An aspartate sits on a helix of a bacterial phospholipase, with a glutamate to one side and a stretch of alanine and leucine to the other. This surface is our target site, and the binder is a nanobody.

Target sequence: MNSYKYGIYLPESYNPAADKDWPLILFLHGAGEKGNNLELLKRQGLPKYLSARKDFPFVVAYPQCPRQAHWHPSLLNEWLEEVLTKVKADKTRLYLTGISMGGYGTWHWAAANPEKFAAILPICGGGEVNKAARLVHMPVWAFHGAKDDIVPLSETTDMVTAVRALGGNPKLTVYPDLRHDSWTVTYNNPAIYDWLLQHKRNGNEHT

Starting nanobody: DVQLQASGGGSVQAGGSLRLSCVASQNIVKSYMLGWYRQVPGSQRERVALIIKDKIEYAGSVEGRFTISRDNAKNSIYLQMNNLKPEDSAVYYCRAKSFRAYWGQGTQVTVSS

Modelled complex:
Amino acid sequence: MNSYKYGIYLPESYNPAADKDWPLILFLHGAGEKGNNLELLKRQGLPKYLSARKDFPFVVAYPQCPRQAHWHPSLLNEWLEEVLTKVKADKTRLYLTGISMGGYGTWHWAAANPEKFAAILPICGGGEVNKAARLVHMPVWAFHGAKDDIVPLSETTDMVTAVRALGGNPKLTVYPDLRHDSWTVTYNNPAIYDWLLQHKRNGNEHT
Amino acid sequence: DVQLQASGGGSVQAGGSLRLSCVASQNIVKSYMLGWYRQVPGSQRERVALIIKDKIEYAGSVEGRFTISRDNAKNSIYLQMNNLKPEDSAVYYCRAKSFRAYWGQGTQVTVSS
């Protein structure tokens, strides 16, 4: 049973009656957007980027974490089950991204349920390196500011290093002059969306 | 909370050897990412050697000369440093990470030419 409030972005050409399933991005916000007011979700990250866009070629779903909680994979799974009843999503093209607390959420959820996602974009977060073996087949493109004084760069590089050492091929972009806001530049880069669309989950495989 | 105590540093002539030890206050589980790092004044810490599960990686500058190992019964991590060079002089730190990172206090290695 889903316990999150959430927003959904639909592309301008989205038609629930059409025989078309869409790629779906799941976005996890940071600690500053916790609460019970969905308008907070548009202040940062992908929902902010989308507020000025009409023809973005993904369905995007973005839950709101309650103030005294953190992202937890089991609750996110229940939320995702509800989202998939509400939109025509291509289940082979589910993508996960998040910023700060949501960057941690991205690493945690993908490690807990690697079979669900075609690719992930964790930004200025970190995870449990003892779970890195779960991600060796996951397409990962991680991002972090080198001067981040809220979440140290090592939180991302430890996860990337662990996944790589265990046989994965994660990508990493470090912004040499950025601090904690490494997501605004990232979401403004059209190459990340092209990269996501290169990946497709086909049963037990990633492409 | 895990506490790490590093030891084994000292002064040595170029070509010599040192063995660094790092003792953990709690059992270090096999899935921890374990490593040795070094730092010279004015620089960032750099990774020298890494263990995760059964995989070991070295920085290119030390490969073939340094060997990282672990002893789970003694809650210990080691760095055997052979054929030392003056550019290996640094403070060496051990590190253990699962979710949180834990650092040793550092041990000085000085290699004279």
């Amino acid at each position: 049973m889903n316990s999150y409030k959430y927003g959904i972005y639909l592309p301008e050409s989205y038609n629930p009656a059409a025989d078309k399933d869409w790629p779906l991005i799941l976005f996890l916000h940071g600690a500053g957007e916790k609460g019970n007011n969905l308008e907070l979700l548009k202040r940062q990250g992908l929902p902010k980027y989308l507020s000025a866009r009409k023809d973005f070629p993904f369905v995007v779903a973005y839950p709101q974490c309650p103030r005294q909680a953190h992202w937890h994979p089991s609750l996110l799974n229940e939320w995702l089950e509800e989202v998939l009843t509400k939109v025509k999503a291509d289940k082979t093209r589910l993508y996960l991204t998040g910023i700060s607390m949501g960057g941690y959420g991205t690493w945690h959820w993908a490690a807990a349920n690697p079979e669900k996602f075609a690719a992930i974009l964790p930004i200025c977060g970190g995870g449990e390196v003892n779970k890195a073996a779960r991600l060796v087949h996951m397409p990962v493109w991680a991002f972090h500011g080198a001067k981040d004084d809220i979440v140290p760069l090592s939180e991302t590089t430890d996860m990337v290093t662990a996944v790589r050492a265990l046989g994965g091929n994660p990508k990493l972009t470090v912004y040499p002059d950025l601090r904690h806001d490494s997501w605004t530049v990232t979401y403004n880069n059209p190459a990340i969306y092209d990269w996501l669309l290169q990946h497709k989950r086909n049963g037990n495989e990633h492409t | 909370d895990v506490q790490l105590q590093a030891s084994g540093g000292g002064s040595v002539q170029a070509g010599g050897s040192l063995r660094l030890s790092c003792v953990a206050s709690q059992n270090i589980v096999k899935s921890y990412m374990l490593g040795w790092y070094r730092q010279v004044p004015g620089s960032q810490r750099e990774r020298v050697a890494l263990i995760i599960k059964d995989k070991i990686e070295y920085a290119g500058s030390v490969e073939g000369r340094f060997t990282i190992s672990r002893d789970n019964a003694k809650n210990s991590i080691y760095l055997q440093m052979n054929n030392l060079k003056p550019e290996d002089s640094a403070v060496y730190y051990c590190r253990a990470k699962s979710f949180r990172a834990y650092w040793g206090q550092g041990t000085q290695v000085t290699v004279s030419s």

Residues are numbered sequentially along each chain, not by an antibody scheme. Every structure and outcome here comes from computational prediction, and none has been measured.

The aspartate is the target's Asp158. In the starting model, it meets Met33 from the nanobody's CDR1 loop and Arg95 and Lys97 from CDR3, while CDR2 covers the target's Ala162, Ala165 and Leu166. Each trial mutates the current lead, the best nanobody so far, beginning with this one.

Problem: What happens with Ser31Tyr in CDR1 plus Lys97Thr and Ser98Tyr in CDR3?

Solution: Predicted affinity is much lower, and the variant cannot be placed reliably. Lys97 forms salt bridges with the target's Glu155 and Asp158, which a short, neutral threonine cannot do. That is a likely cost, though the two bulky tyrosines may contribute.

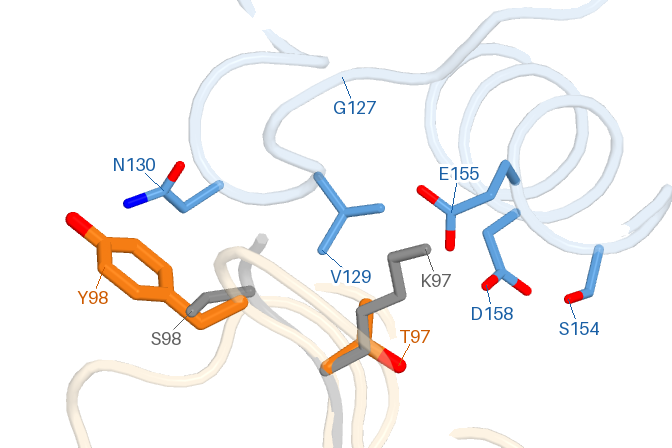
Lys97Thr and Ser98Tyr near the target's Val129, Glu155 and Asp158, with old side chains gray, new ones orange and target residues blue. Only one of the repeated predictions is pictured each time, with dashes for its possible hydrogen bonds; the discussion ignores those that don't recur across predictions.

Problem: How does the nanobody fare with Ser31Ala, Lys53Tyr and Phe99Leu, one in each CDR?

Solution: Predicted affinity falls sharply, with no dependable binding geometry. In the current lead, Ser31 grazes the target's Asn130, Lys53 rests on its Leu166, and Phe99 lies against its Tyr104 and Glu128. Reshaping all three may spoil the fit, but their effects cannot be separated.

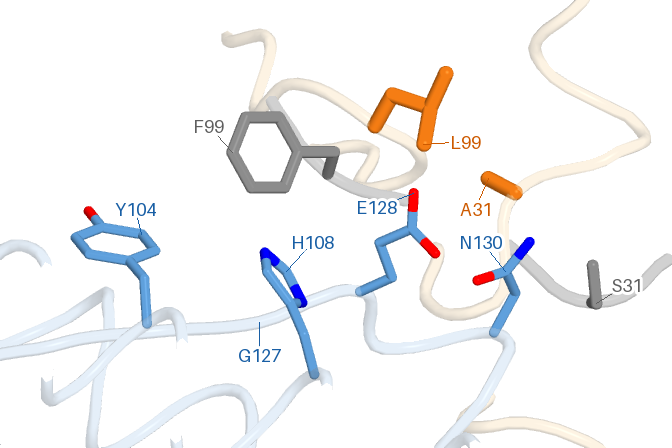
Phe99Leu and Ser31Ala beside the target's Tyr104, Glu128 and Asn130.

Problem: What follows from Lys30Glu in CDR1 with Lys97Arg in CDR3?

Solution: Predicted affinity is higher, and this variant becomes the current lead. Arg97 keeps both salt bridges and adds a hydrogen bond to the backbone of the target's Gly127, consistent with arginine's extra hydrogen bond donors. Position 30 has no lasting target contact before or after. Elsewhere, Lys55 gains contact with the target's Ala165, and Phe99 leaves its Tyr104. Neither mutation can be credited alone.

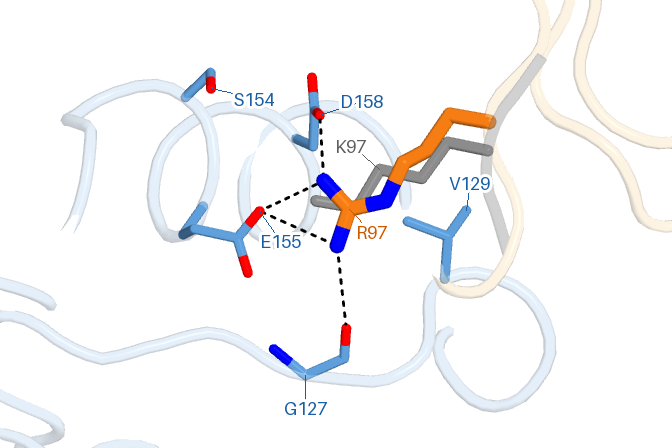
Lys97Arg among the target's Gly127, Glu155 and Asp158.

Problem: What do Ser31Lys and Tyr32Gly in CDR1 do alongside Lys53Gln in CDR2?

Solution: They raise predicted affinity, and all three are carried forward. Position 31 still just brushes the target's Asn130, position 32 has no stable contact, and Gln53 rests on the target's Leu166 as lysine does. Lys55 loses its contact with the target's Ala165. These contacts do not explain the gain.

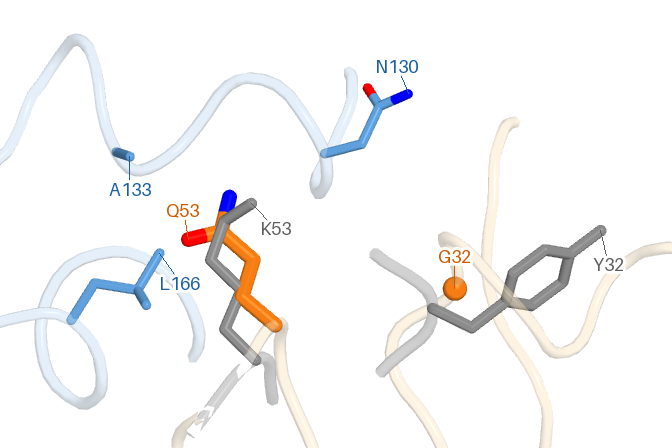
Lys53Gln and Tyr32Gly with the target's Asn130, Ala133 and Leu166.

Problem: How do Glu57Leu in CDR2 and Arg97Ile in CDR3 affect the design?

Solution: Predicted affinity is far lower, and the placement becomes uncertain. Glu57 pairs with the target's Arg164, and Arg97 with its Glu155 and Asp158. Hydrocarbon side chains can replace none of these salt bridges, so lost charge pairing is a plausible cause.

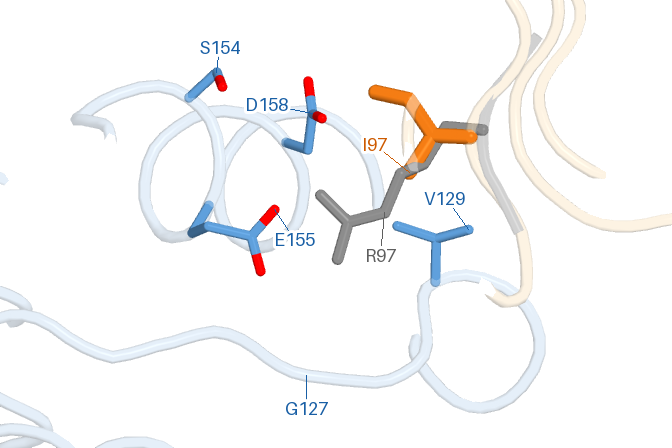
Arg97Ile near the target's Val129, Glu155 and Asp158.

Problem: What comes of Met33Val, Ile52Tyr and Arg95Asn, spread across the three CDRs?

Solution: A large drop in predicted affinity follows, without a trustworthy model of the complex. Met33 nestles against the target's Val129, Asp158 and Ala162, Ile52 covers its Ala162 and Leu166, and Arg95 pairs with its Asp158. Valine has less reach, tyrosine needs more room and asparagine lacks the charge; any of these could matter.

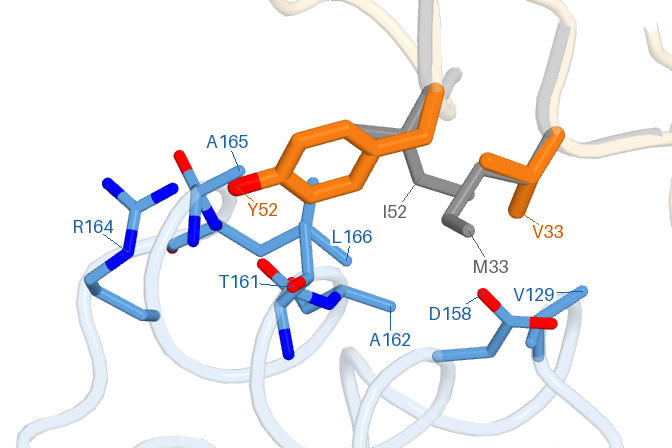
Ile52Tyr and Met33Val with the target's Asp158, Ala162 and Leu166.

Problem: What does Leu50Pro, at the start of CDR2, do alone?

Solution: It lowers predicted affinity greatly and leaves no reliable pose. Leu50 only skims the target's Thr161 and Ala165, so the effect may be indirect. Proline restricts the backbone and lacks an amide hydrogen, which could distort the strand leading into CDR2.

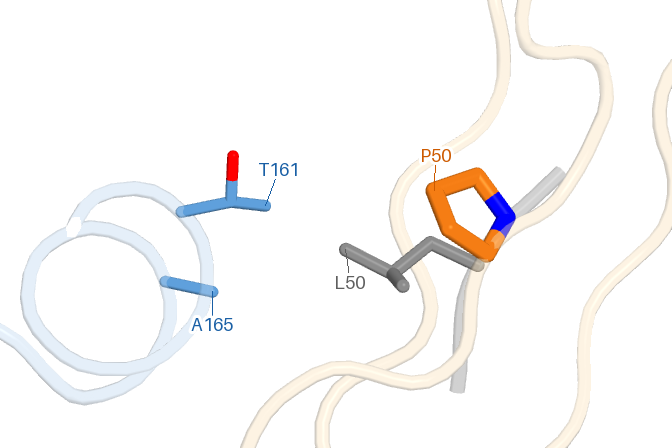
Leu50Pro beside the target's Thr161 and Ala165.

Problem: What if Gln53Lys and Arg97Lys restore two starting residues?

Solution: Predicted affinity is about the same, and the current lead stays. Lys53 keeps the contact with the target's Leu166. Lys97 gives up the hydrogen bond to the target's Gly127 but retains both salt bridges, suggesting that charge matters more than that bond.

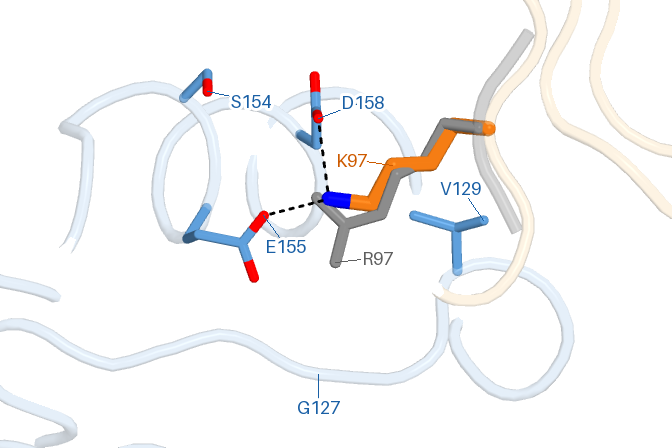
Arg97Lys among the target's Gly127, Glu155 and Asp158.

Problem: How does the design respond to Met33Lys in CDR1?

Solution: Predicted affinity ends up much lower, with no convincing docked arrangement. Although Met33 touches the target's acidic Asp158, it also lies against the nonpolar Val129 and Ala162 there. A lysine would probably have to shed water to fit, at a cost the nearby acid does not repay.

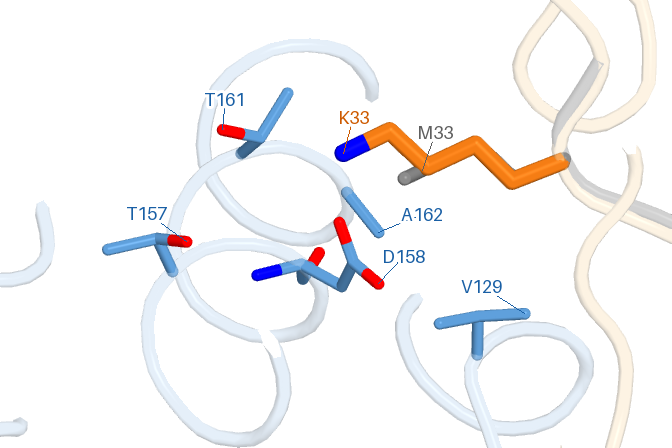
Met33Lys near the target's Val129, Asp158 and Ala162.

Problem: What is the effect of Lys55Gly in CDR2?

Solution: Predicted affinity drops steeply, and the nanobody's position is left in doubt. In the current lead, Lys55 leans on the target's Leu166, a contact suited to lysine's long hydrocarbon stem. Glycine removes that stem along with the charge, and may also loosen the loop.

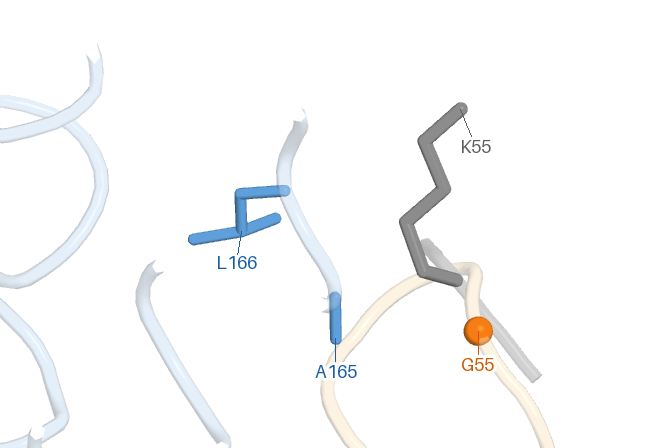
Lys55Gly beside the target's Ala165 and Leu166.

Problem: What happens when Arg97Lys is made by itself?

Solution: Predicted affinity is essentially unchanged, so Arg97 remains. Lysine again bridges to the target's Glu155 and Asp158 without bonding to its Gly127. Either positive residue serves here, which cautions against attributing the earlier gain to arginine. Comparison with the double reversion also suggests that glutamine and lysine serve about equally at position 53.

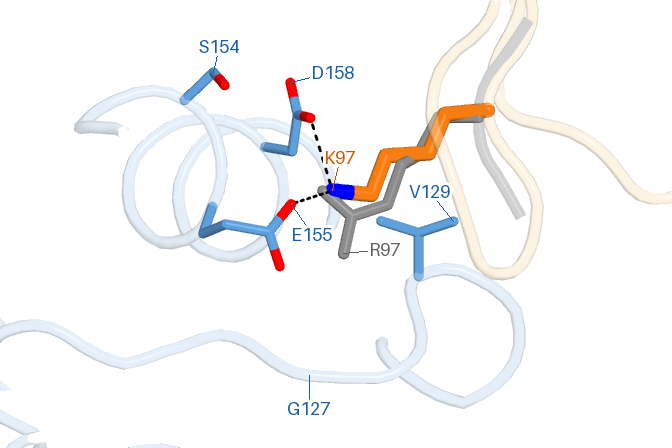
Arg97Lys with the target's Val129, Glu155 and Asp158.

Problem: Where do Lys31Asp, Gln53Glu and Ser98Leu, one per CDR, take the design?

Solution: Predicted affinity is far lower. Asp31 still grazes the target's Asn130, Glu53 still meets its Leu166, and position 98 trades a faint touch on its Val129 for packing against its Asn130. The target's Arg164 loses its salt bridge to Glu57, though it also moves clear of the nanobody's like-charged Arg47. Added negative charge may be unwelcome near an acidic site, but this trial isolates no mutation.

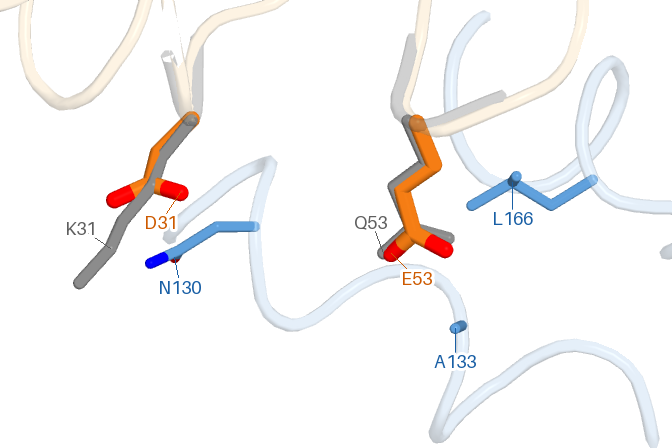
Gln53Glu and Lys31Asp near the target's Asn130, Ala133 and Leu166.

Problem: What results from Ile52Thr and Glu57Ile in CDR2 with Arg97Asp in CDR3?

Solution: The loss in predicted affinity is large, and no pose is well supported. Asp97 would face the target's Glu155 and Asp158, probably turning attraction into repulsion. Ile57 also cannot pair with the target's Arg164, and Thr52 offers less nonpolar surface to its Ala162 and Leu166.

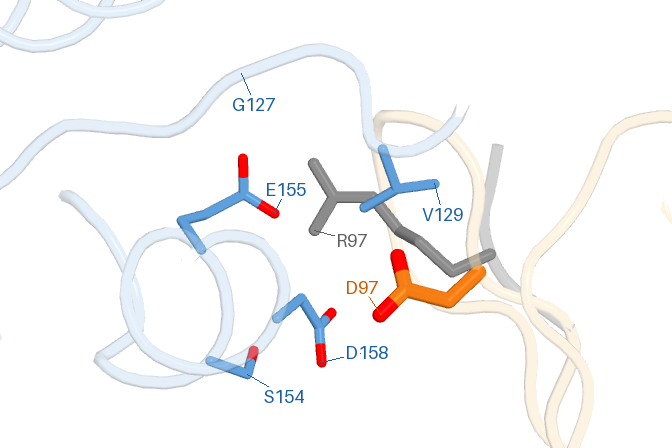
Arg97Asp among the target's Gly127, Glu155 and Asp158.

Problem: How do Ile52Thr and Lys55Ile in CDR2 combine with Arg95Phe in CDR3?

Solution: Together they give much lower predicted affinity and an unresolved binding mode. Phenylalanine cannot reproduce the salt bridge from Arg95 to the target's Asp158, and the other two mutations alter side chains that cover its Leu166. Both parts of the interface may suffer.

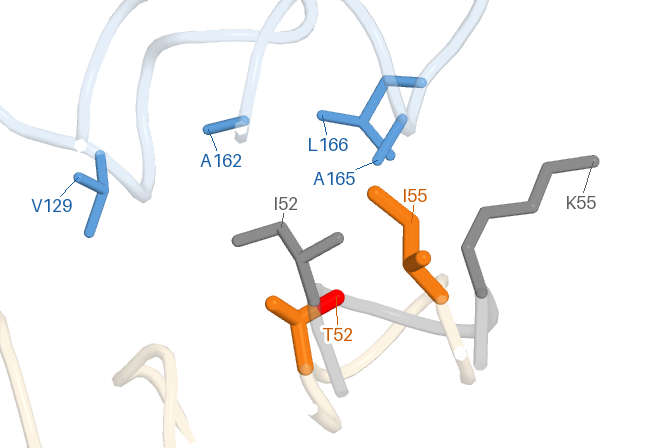
Ile52Thr and Lys55Ile with the target's Ala162, Ala165 and Leu166.

Problem: What does Ser98Leu in CDR3 do on its own?

Solution: Predicted affinity rises, and the mutation joins the current lead. Where serine scarcely reaches the target's Val129, leucine settles against its Asn130, although Met33 loses its own contact with Val129. The larger side chain plausibly adds useful packing. This points to Lys31Asp, Gln53Glu or their combination with Leu98 as the source of the earlier drop.

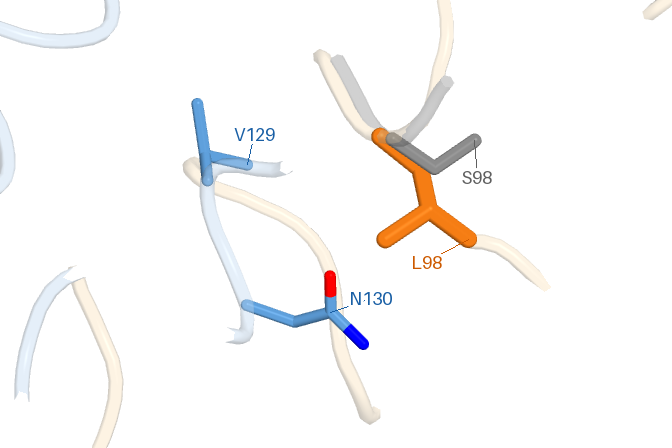
Ser98Leu beside the target's Val129 and Asn130.

Problem: What about Leu50Ile in CDR2 with Arg95Gln and Phe99Val in CDR3?

Solution: Predicted affinity is sharply lower, and the complex cannot be modelled with confidence. Leu50 only brushes the target's Thr161 and Ala165, as Phe99 does its Glu128. Losing the salt bridge from Arg95 to the target's Asp158 is therefore the most visible explanation, though lightly touching residues can still shape a loop.

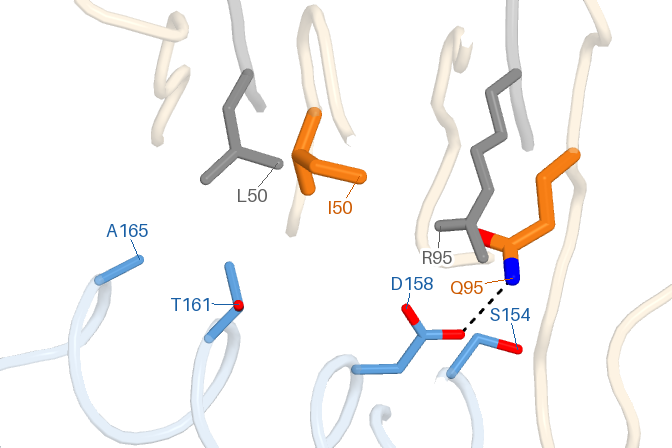
Arg95Gln and Leu50Ile near the target's Asp158, Thr161 and Ala165.

The best design overall carries Lys30Glu, Ser31Lys, Tyr32Gly, Lys53Gln, Lys97Arg and Ser98Leu. Its predicted affinity is far higher than the starting nanobody's, and its interface is modelled confidently.

Final nanobody: DVQLQASGGGSVQAGGSLRLSCVASQNIVEKGMLGWYRQVPGSQRERVALIIQDKIEYAGSVEGRFTISRDNAKNSIYLQMNNLKPEDSAVYYCRARLFRAYWGQGTQVTVSS

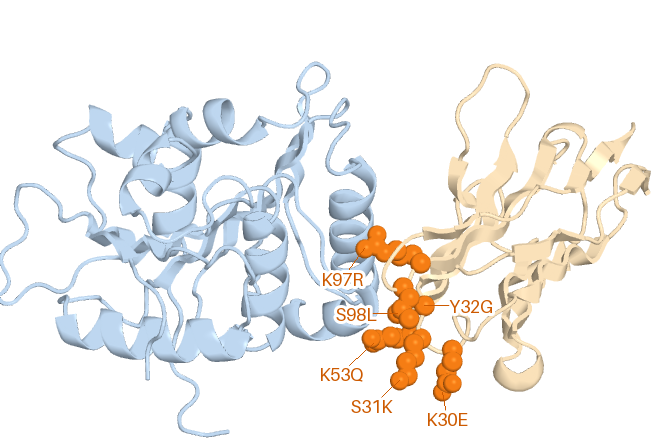
The whole final complex, with the target pale blue, the nanobody pale orange and side chains that differ from the start as orange spheres.

The predictions favor a binder that meets the target's Glu155 and Asp158 with positive charge: arginine or lysine at position 97, and arginine at 95. Opposite the target's Arg164, they favor keeping Glu57. Every variant that removes one of these charges has much lower predicted affinity, though each also carries other mutations.

Around those charges, the predictions favor close packing. Met33 lies against the target's Asp158 and Ala162, Ile52 covers its Ala162 and Leu166, and Lys55 and either glutamine or lysine at 53 also rest on that leucine. Leu98, against the target's Asn130, is the one improvement shown in isolation. Glu30, Lys31 and Gly32 accompany gains, but their individual roles remain unknown.

The clearest things to avoid are lysine at 33, proline at 50 and glycine at 55, each enough alone to lower predicted affinity greatly. Acidic residues at 31 and 53 together also appear unfavorable, even when their local contacts look intact.